The target is a cyanobacterial haloacid dehalogenase domain protein hydrolase.

Target sequence: MSLDSILDKTFKFDFDQTLIDSRQAEIYRKNREWSKVYDLIPQLLPYNGINELLYNLKSNNLKIGIVTSSPKNYCLKVINYWGWQIDSIVAYHDTVYHKPHPESLYKAIQQLSGEANSVIYVGVQEDDIIASSQAGILSVYATWGLTKVNQNINADYIFTQVSQLSQFILDLI

Starting minibinder sequence: NLLNKPPEDMSPEEIRQFLERFEDRFDRLAEKAKKEPLSPEEEAEYARYKKQYDIVDAYAFATGADAAQ

Predicted starting complex, target first:
């Protein structure tokens, strides 16, 4: 894929432990205690560099999507709290066939009218990497939010810091 | 019947009940989908409930009527 085609790229992000550190809310999310999760949103901080990264993607007219196992309303409340401009969300209830099945990624591509070869996925889970490969999507394993890194991930890129992804994008613009 | 009722005509309790009922039904369909493809009837049921779910959920998000979610 040529560098000239990067201007048409869409970036699909996993949400929890990729964009925000949501570990403080993990027990409440697992127990579906959503009012408690929402009360914690101010403490669910973006990882260093994420706010600037998302701003810069939009400033370069690149599309931003979220693909998440979390409910859409949770994502929207977080997005609104941090003031992010997001072009599409594929959340837990938007597909019945979940990862590693590629349906959620195909739906995300469809929502932005893109082709699989114009999409870059950034995520933390092996199921997301598998789904990306099945969809023909370039994959980034983003480990900056992980306490334990899966040593056997077969992703196209592995970045340990948000700044590495930011530099990767700058090199391609 | 809440499946076709405009959310502005629902009480807060009706909104919470509808969202919870959808989420419970969804979980059962998603669990089945791990084992085998859903039937056409199940796909149609999901699509119909999902359409109303999106309407009710968006209304609850905009108005705060979903404080229990």
């Amino acid at each position: 894929m040529s560098l000239d085609s990067i201007l048409d790229k869409t970036f699909k992000f996993d949400f929890d432990q990729t964009l925000i550190d949501s570990r403080q809310a993990e027990i409440y999310r697992k127990n579906r205690e959503w009012s408690k999760v929402y009360d914690l949103i101010p403490q669910l901080l973006p990882y260093n560099g994420i706010n600037e990264l998302l701003y810069n993607l939009k400033s370069n007219n690149l599309k931003i999507g979220i693909v998440t196992s979390s409910p859409k309303n949770y994502c929207l409340k977080v997005i609104n709290y941090w003031g992010w401009q997001i072009d599409s969300i594929v959340a837990y209830h938007d597909t019945v066939y979940h990862k590693p099945h590629p349906e959620s990624l195909y739906k995300a591509i469809q929502q932005l009218s893109g082709e699989a070869n114009s999409v870059i996925y950034v995520g933390v889970q092996e199921d997301d990497i598998i789904a990306s490969s099945q969809a023909g999507i370039l994959s980034v394993y983003a480990t900056w939010g992980l306490t334990k890194v899966n040593q056997n991930i077969n992703a196209d890129y592995i970045f340990t810091q948000v700044s590495q992804l930011s530099q990767f994008i700058l090199d391609l613009i | 019947n809440l499946l076709n009722k405009p959310p502005e005509d629902m009480s807060p309790e009706e909104i919470r009940q509808f969202l919870e009922r959808f989420e419970d039904r969804f979980d059962r369909l998603a669990e089945k989908a791990k084992k085998e493809p859903l039937s056409p009837e199940e796909e149609a049921e999901y699509a119909r409930y999902k359409k109303q779910y999106d309407i009710v959920d968006a209304y609850a998000f905009a108005t705060g009527a979903d404080a229990a979610q």

All structures and binding effects described here are computed predictions, and none has been measured.

The first variant puts asparagine in place of the binder's Glu23, which rests against target His93 from the first helix, and methionine in place of Glu43, which hydrogen-bonds to target Tyr97 from the second. Against the starting design, the initial reference, this is a predicted loss. No reliable pose emerges. Methionine cannot keep glutamate's hydrogen bond, but either mutation could be responsible.

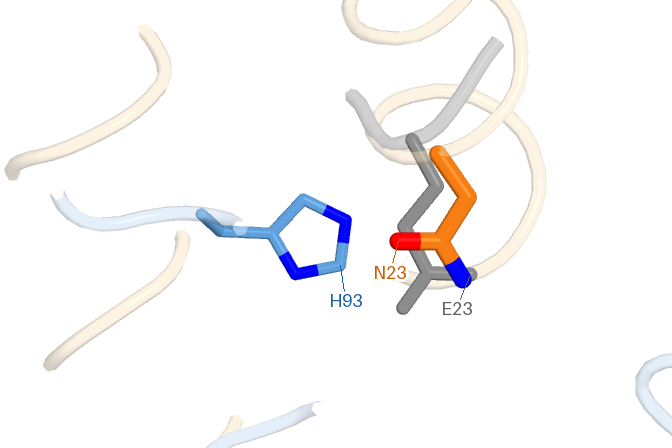
Asparagine in place of Glu23 near target His93, with the old side chain gray, the new one orange and target residues blue. Each close-up shows one of several predicted models, with close polar atoms joined by dashes; the discussion ignores those that don't recur across predictions.

Leucine goes in place of Met10, a loop residue with no lasting target contact, and serine in place of Asp57, which grazes target Asn73 from the second helix. The result is a predicted gain, and both mutations enter the reference. Leu10 stays off the target, while Ser57 hydrogen-bonds to Asn73 through its own backbone, and binder Asp66 gains a salt bridge to target Lys77. A small, neutral side chain may let the helix settle closer, though serine is not tested alone.

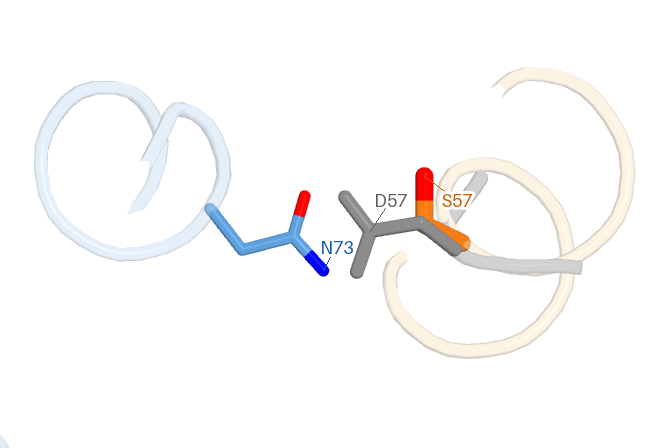
Serine in place of Asp57 beside target Asn73.

Aspartate is tried in place of both Phe22 and Glu23, first-helix neighbors that lie against target His93. A large predicted loss follows. Neither aspartate holds a contact, and new ones from binder Glu20 to target Trp34 and Ser35 do not compensate. Short, charged side chains probably cover the histidine ring poorly.

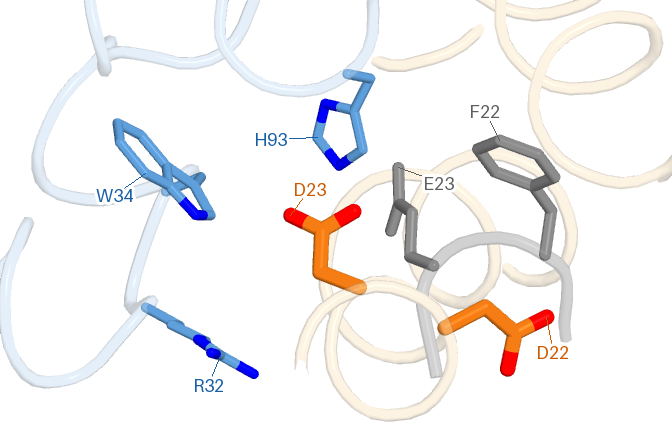
Aspartate in place of Phe22 and Glu23, with target Arg32, Trp34 and His93.

The next variant has threonine in place of Phe26, whose ring spans target Tyr92, His93, Thr95, Val96 and His98, and tyrosine in place of Gln69, which brushes target Ser35 from the binder's tail. It gives a predicted loss. Thr26 reaches only His93, Tyr69 makes no stable contact, and binder Lys50 and Tyr53 come away from His93. Reduced hydrophobic coverage of this target loop is a plausible cause.

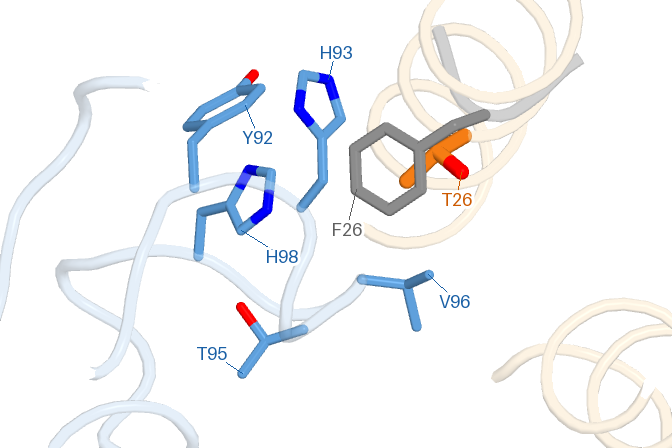
Threonine in place of Phe26, with target Tyr92, His93, Thr95, Val96 and His98.

Lysine in place of Ala33, which sits against target Tyr97, is paired with threonine in place of Phe61, which lies across Asn73, Leu76 and Lys77 on a target helix. The predicted loss is large, and the binder cannot be placed with confidence. Lysine may crowd a close contact, while threonine offers much less nonpolar surface than phenylalanine.

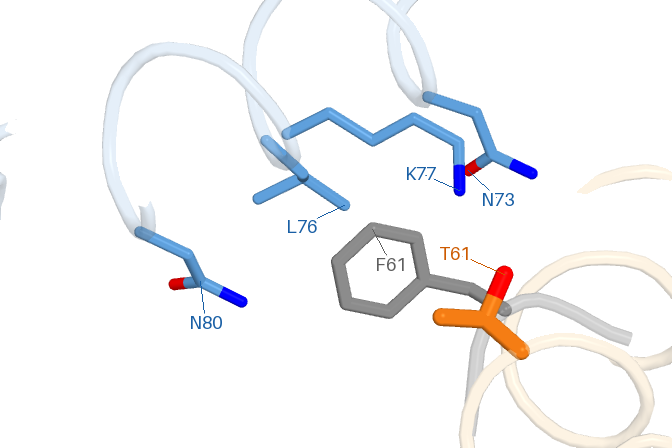
Threonine in place of Phe61, laid onto the reference pose beside target Asn73, Leu76, Lys77 and Asn80.

Four mutations come together: leucine in place of Phe26, lysine in place of Asp27, phenylalanine in place of Tyr46 and arginine in place of Lys50. In the reference, Phe26 covers the target's His93 loop, Asp27 pairs with target Arg32, Tyr46 hydrogen-bonds to the backbone of target His93 and Asp94, and Lys50 forms a salt bridge with Asp94. Together they bring a large predicted loss, with no dependable pose. Reversing the charge facing Arg32 and removing the tyrosine hydroxyl are both likely costs, but their shares are unknown.

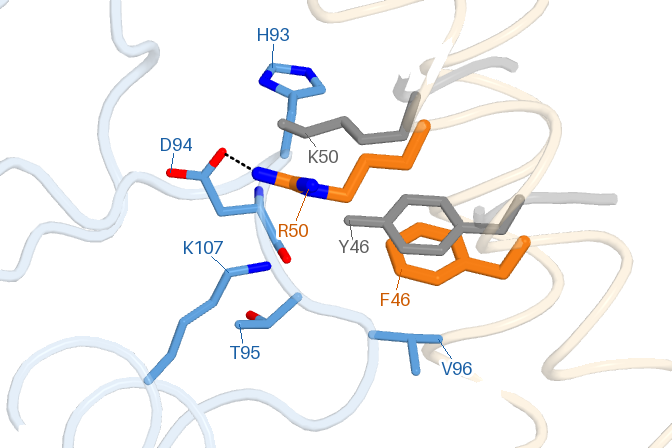
Phenylalanine in place of Tyr46 and arginine in place of Lys50, with target His93, Asp94, Thr95, Val96 and Lys107.

Another variant places isoleucine in place of Tyr46, which touches target Val96 alongside its backbone hydrogen bonds, and histidine in place of Asp66, a tail residue bonded to target Asn73 and Lys77. This comes out as a large predicted loss. The binder shifts: Ile46 loses contact, His66 moves onto target Leu76, and binder Arg16 ends up near the like-charged target Lys77. Removing polar anchors at two separate sites may let the binder slide.

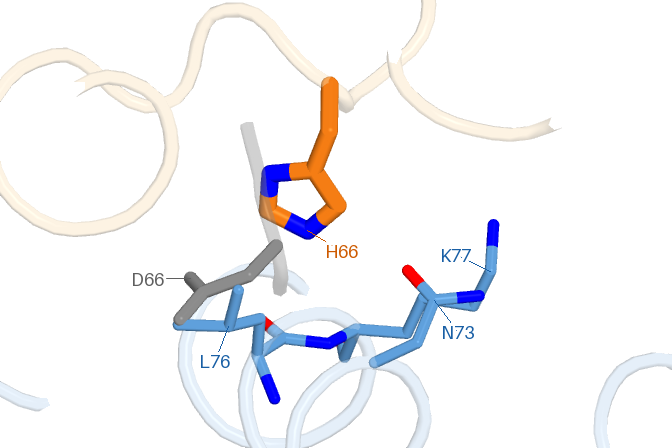
Histidine in place of Asp66, with the old binder laid onto the new pose near target Asn73, Leu76 and Lys77.

Along the first helix, valine goes in place of Ile15, aspartate in place of Glu20, methionine in place of Leu29 and arginine in place of Lys35. None of the original residues touches the target consistently. The combination is a predicted gain, and all four mutations join the reference. Only Asp20 makes a contact, a salt bridge with target Arg32. Elsewhere, binder Arg16 settles on target Trp34, Asp27 hydrogen-bonds to His93, and Asp66 rests on Tyr38, while binder Phe22 leaves His93 and Phe26 leaves Tyr92 and Thr95. The shorter acid may seat the helix more favorably against Arg32, though the other mutations could contribute indirectly.

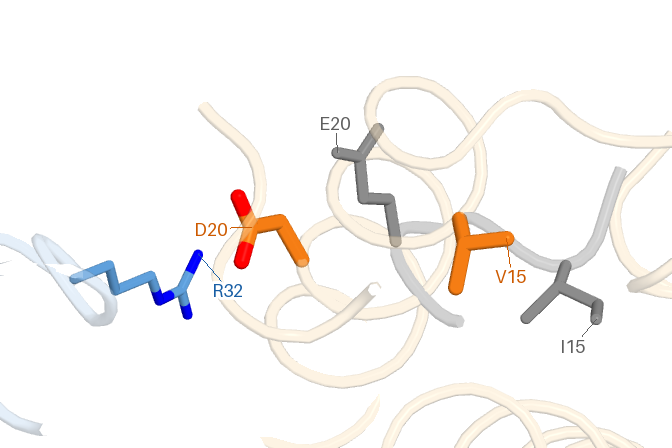
Aspartate in place of Glu20 and valine in place of Ile15, with target Arg32.

Tyrosine in place of Ala33, next to target Tyr97, accompanies leucine in place of Phe61, on target Asn73, Leu76 and Lys77. Here the predicted loss is large. Leu61 keeps the same partners, but Tyr33 hardly reaches Tyr97, and the binder's Arg16, Asp20 and Asp27 give up their recently gained contacts. A bulky residue at 33 may displace the first helix, although leucine could also fit less well than the ring it replaces.

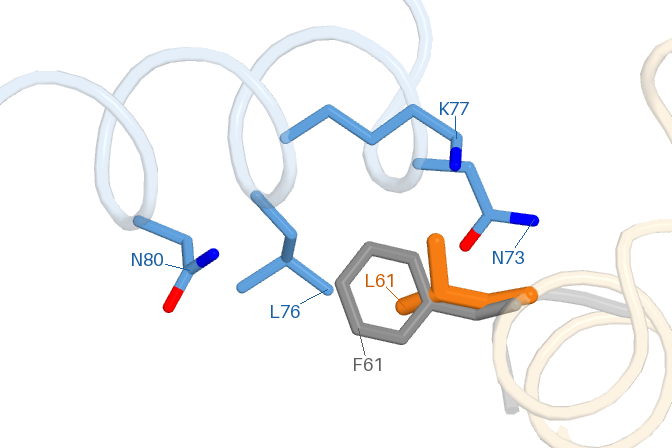
Leucine in place of Phe61, with target Asn73, Leu76, Lys77 and Asn80.

Methionine is put in place of Arg16, which lies on target Trp34, and phenylalanine in place of Leu38, a residue in the loop between the helices that packs against target Val96 and hydrogen-bonds through its backbone to Tyr97. The variant shows a large predicted loss. It docks differently, with the Met16 backbone bonded to target Asn73 and Phe38 out of contact. The rigid ring may not fit where leucine does.

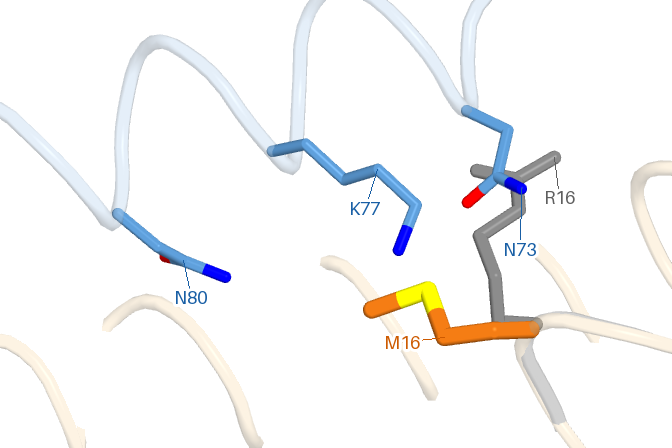
Methionine in place of Arg16, with the old binder laid onto the new pose near target Asn73, Lys77 and Asn80.

The following variant carries phenylalanine in place of Glu43, the hydrogen-bond partner of target Tyr97, and arginine in place of Asp66, which bonds to target Tyr38 and Asn73. A predicted loss results. Neither new residue engages the target, and binder Asp20 and Glu23 lose their salt bridges to Arg32. Both mutations remove a hydrogen-bond acceptor, and arginine may also be unwelcome near target Lys77.

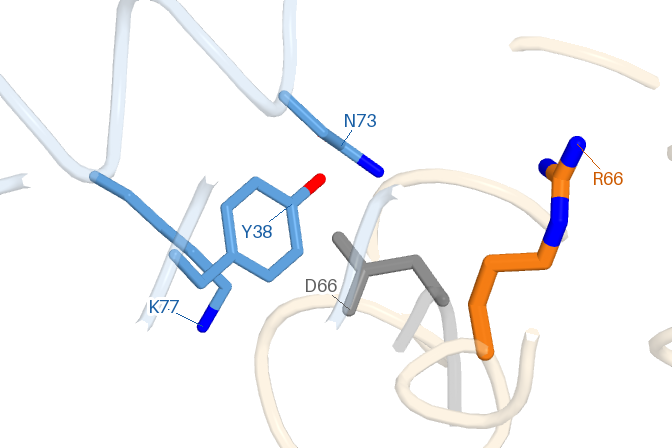
Arginine in place of Asp66, with target Tyr38, Asn73 and Lys77.

Aspartate in place of Pro6 and isoleucine in place of Met29 alter positions without stable target contacts. With them come aspartate in place of Glu23, which reaches target Arg32 and His93, and alanine in place of Phe61, on the target helix around Leu76. The set produces a large predicted loss and no trustworthy pose. Removing the ring at 61 and shortening the acid at 23 are the likeliest causes.

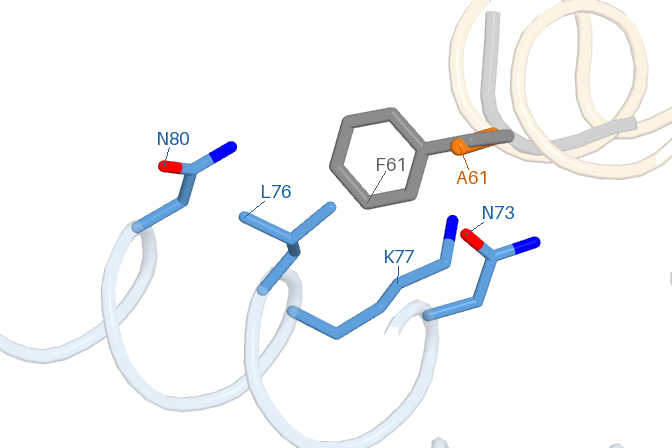
Alanine in place of Phe61, laid onto the reference pose beside target Asn73, Leu76, Lys77 and Asn80.

Histidine goes in place of Phe22, now clear of the target; alanine in place of Glu23, a partner of target Arg32 and His93; leucine in place of Tyr46, bonded to the target backbone from His93 to Thr95; and aspartate in place of Ala67, which rests on target Ser35 and Tyr38. The outcome is a predicted loss. His22 stays clear, Ala23 touches Arg32 without a salt bridge, Leu46 keeps only target Val96, and Asp67 sits near the like-charged target Asp39. Nonpolar contact seems a poor substitute for the missing polar bonds, and repulsion may add to the cost.

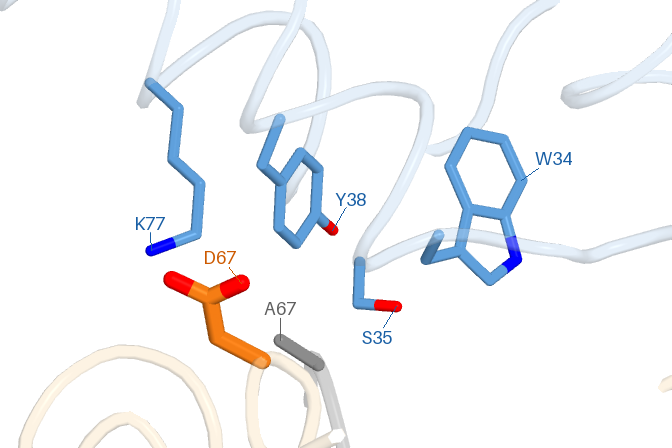
Aspartate in place of Ala67, with target Trp34, Ser35, Tyr38 and Lys77.

Glutamine in place of Ala33, against target Tyr97, is combined with proline in place of Ala60, which just reaches target Asn73 from the second helix. This is a large predicted loss, leaving the pose uncertain. Proline may distort the helix next to binder Phe61, and glutamine may be too big for position 33.

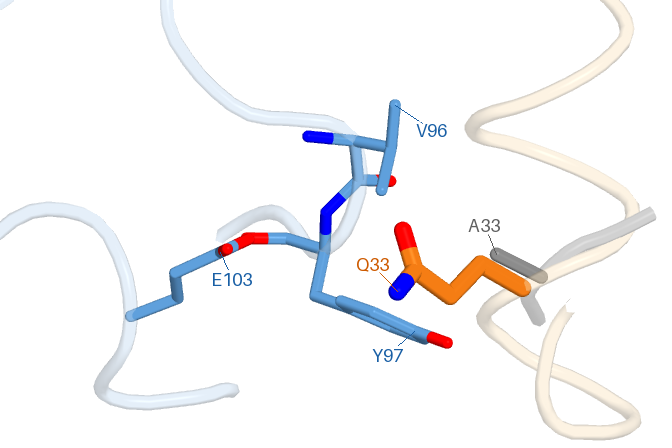
Glutamine in place of Ala33, laid onto the reference pose beside target Val96, Tyr97 and Glu103.

Methionine is tried in place of Tyr46, the binder's link to the target backbone around Asp94, with lysine in place of Gln69, which skims target Glu33, Trp34 and Ser35. The pair yields a predicted loss. Neither holds a contact, and the link from binder Asp20 to target Arg32 disappears. Since Gln69 touches so little, losing the tyrosine's hydrogen bonds is the more probable explanation.

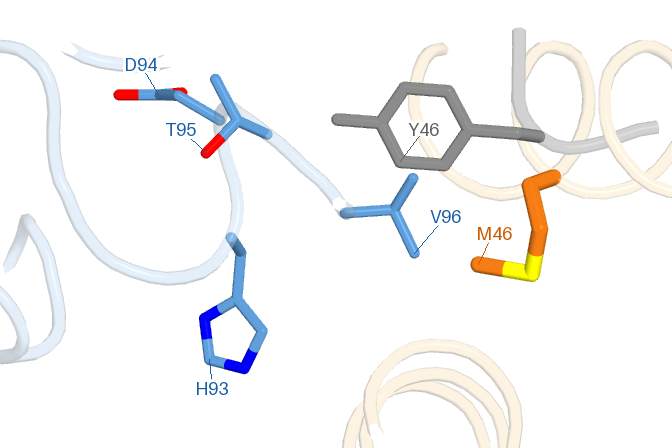
Methionine in place of Tyr46, with target His93, Asp94, Thr95 and Val96.

Another variant has glutamine in place of Arg16, asparagine in place of Asp27, arginine in place of Lys50 and threonine in place of Ser57. The originals contact target Trp34, Arg32 and His93, Asp94, and Asn73, respectively. Modest as each mutation looks, the predicted loss is large and no convincing pose is found. Neutralizing Asp27 removes a salt bridge, and the bulkier residues at 50 and 57 may fit poorly, but the effects cannot be separated.

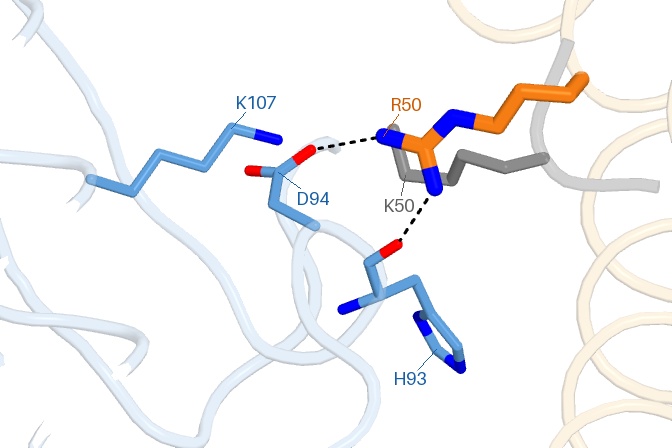
Arginine in place of Lys50, with target His93, Asp94 and Lys107.

Methionine in place of Arg16, on target Trp34, returns with leucine in place of Gln69, which lightly touches target Glu33 through Ser35. They amount to a predicted loss. Met16 leaves Trp34, Leu69 only grazes Ser35, and binder Asp66 trades its bond to target Asn73 for a salt bridge with Lys77. Arginine's flat, charged tip may suit the tryptophan ring better than methionine does.

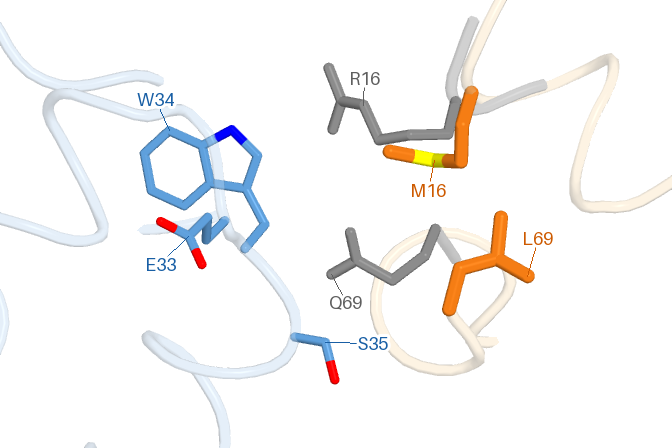
Methionine in place of Arg16 and leucine in place of Gln69, with target Glu33, Trp34 and Ser35.

The best design is the reference carrying Leu10, Val15, Asp20, Met29, Arg35 and Ser57. It shows a large predicted gain over the start, with a confidently modelled interface.

Final sequence: NLLNKPPEDLSPEEVRQFLDRFEDRFDRMAEKAKREPLSPEEEAEYARYKKQYDIVSAYAFATGADAAQ

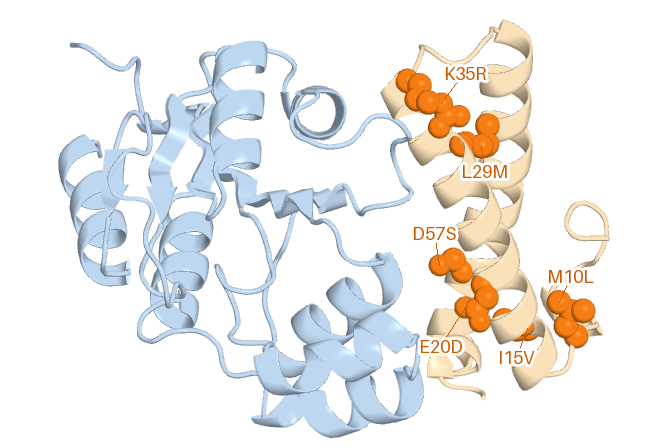
The final complex, with the target pale blue, the binder pale orange and side chains that differ from the start as orange spheres.

The predictions favor a binder that holds three parts of this target, although every variant combines mutations, so single-position preferences remain inferences. Target Arg32 calls for acids, supplied by binder Asp20, Glu23, Asp24 and Asp27, with Arg16 lying on nearby target Trp34. The target loop from His93 to Tyr97 suits a mixture: binder Phe26 against His93, Tyr46 bonding to the backbone, Lys50 pairing with Asp94, Leu38 on Val96, and a small Ala33 and hydrogen-bonding Glu43 at Tyr97. The target helix bearing Asn73, Leu76 and Lys77 favors a small polar Ser57 and an aromatic Phe61, while the binder's Asp66 and Ala67 reach target Tyr38.

The predictions argue against neutralizing or reversing the acids facing Arg32, enlarging Ala33, shrinking Phe26 or Phe61, and placing proline in the second helix. They also disfavor trading the polar contacts of Arg16, Glu43 or Tyr46 for purely hydrophobic side chains. Both predicted gains come from mutating positions with little or no target contact while leaving the established anchors in place.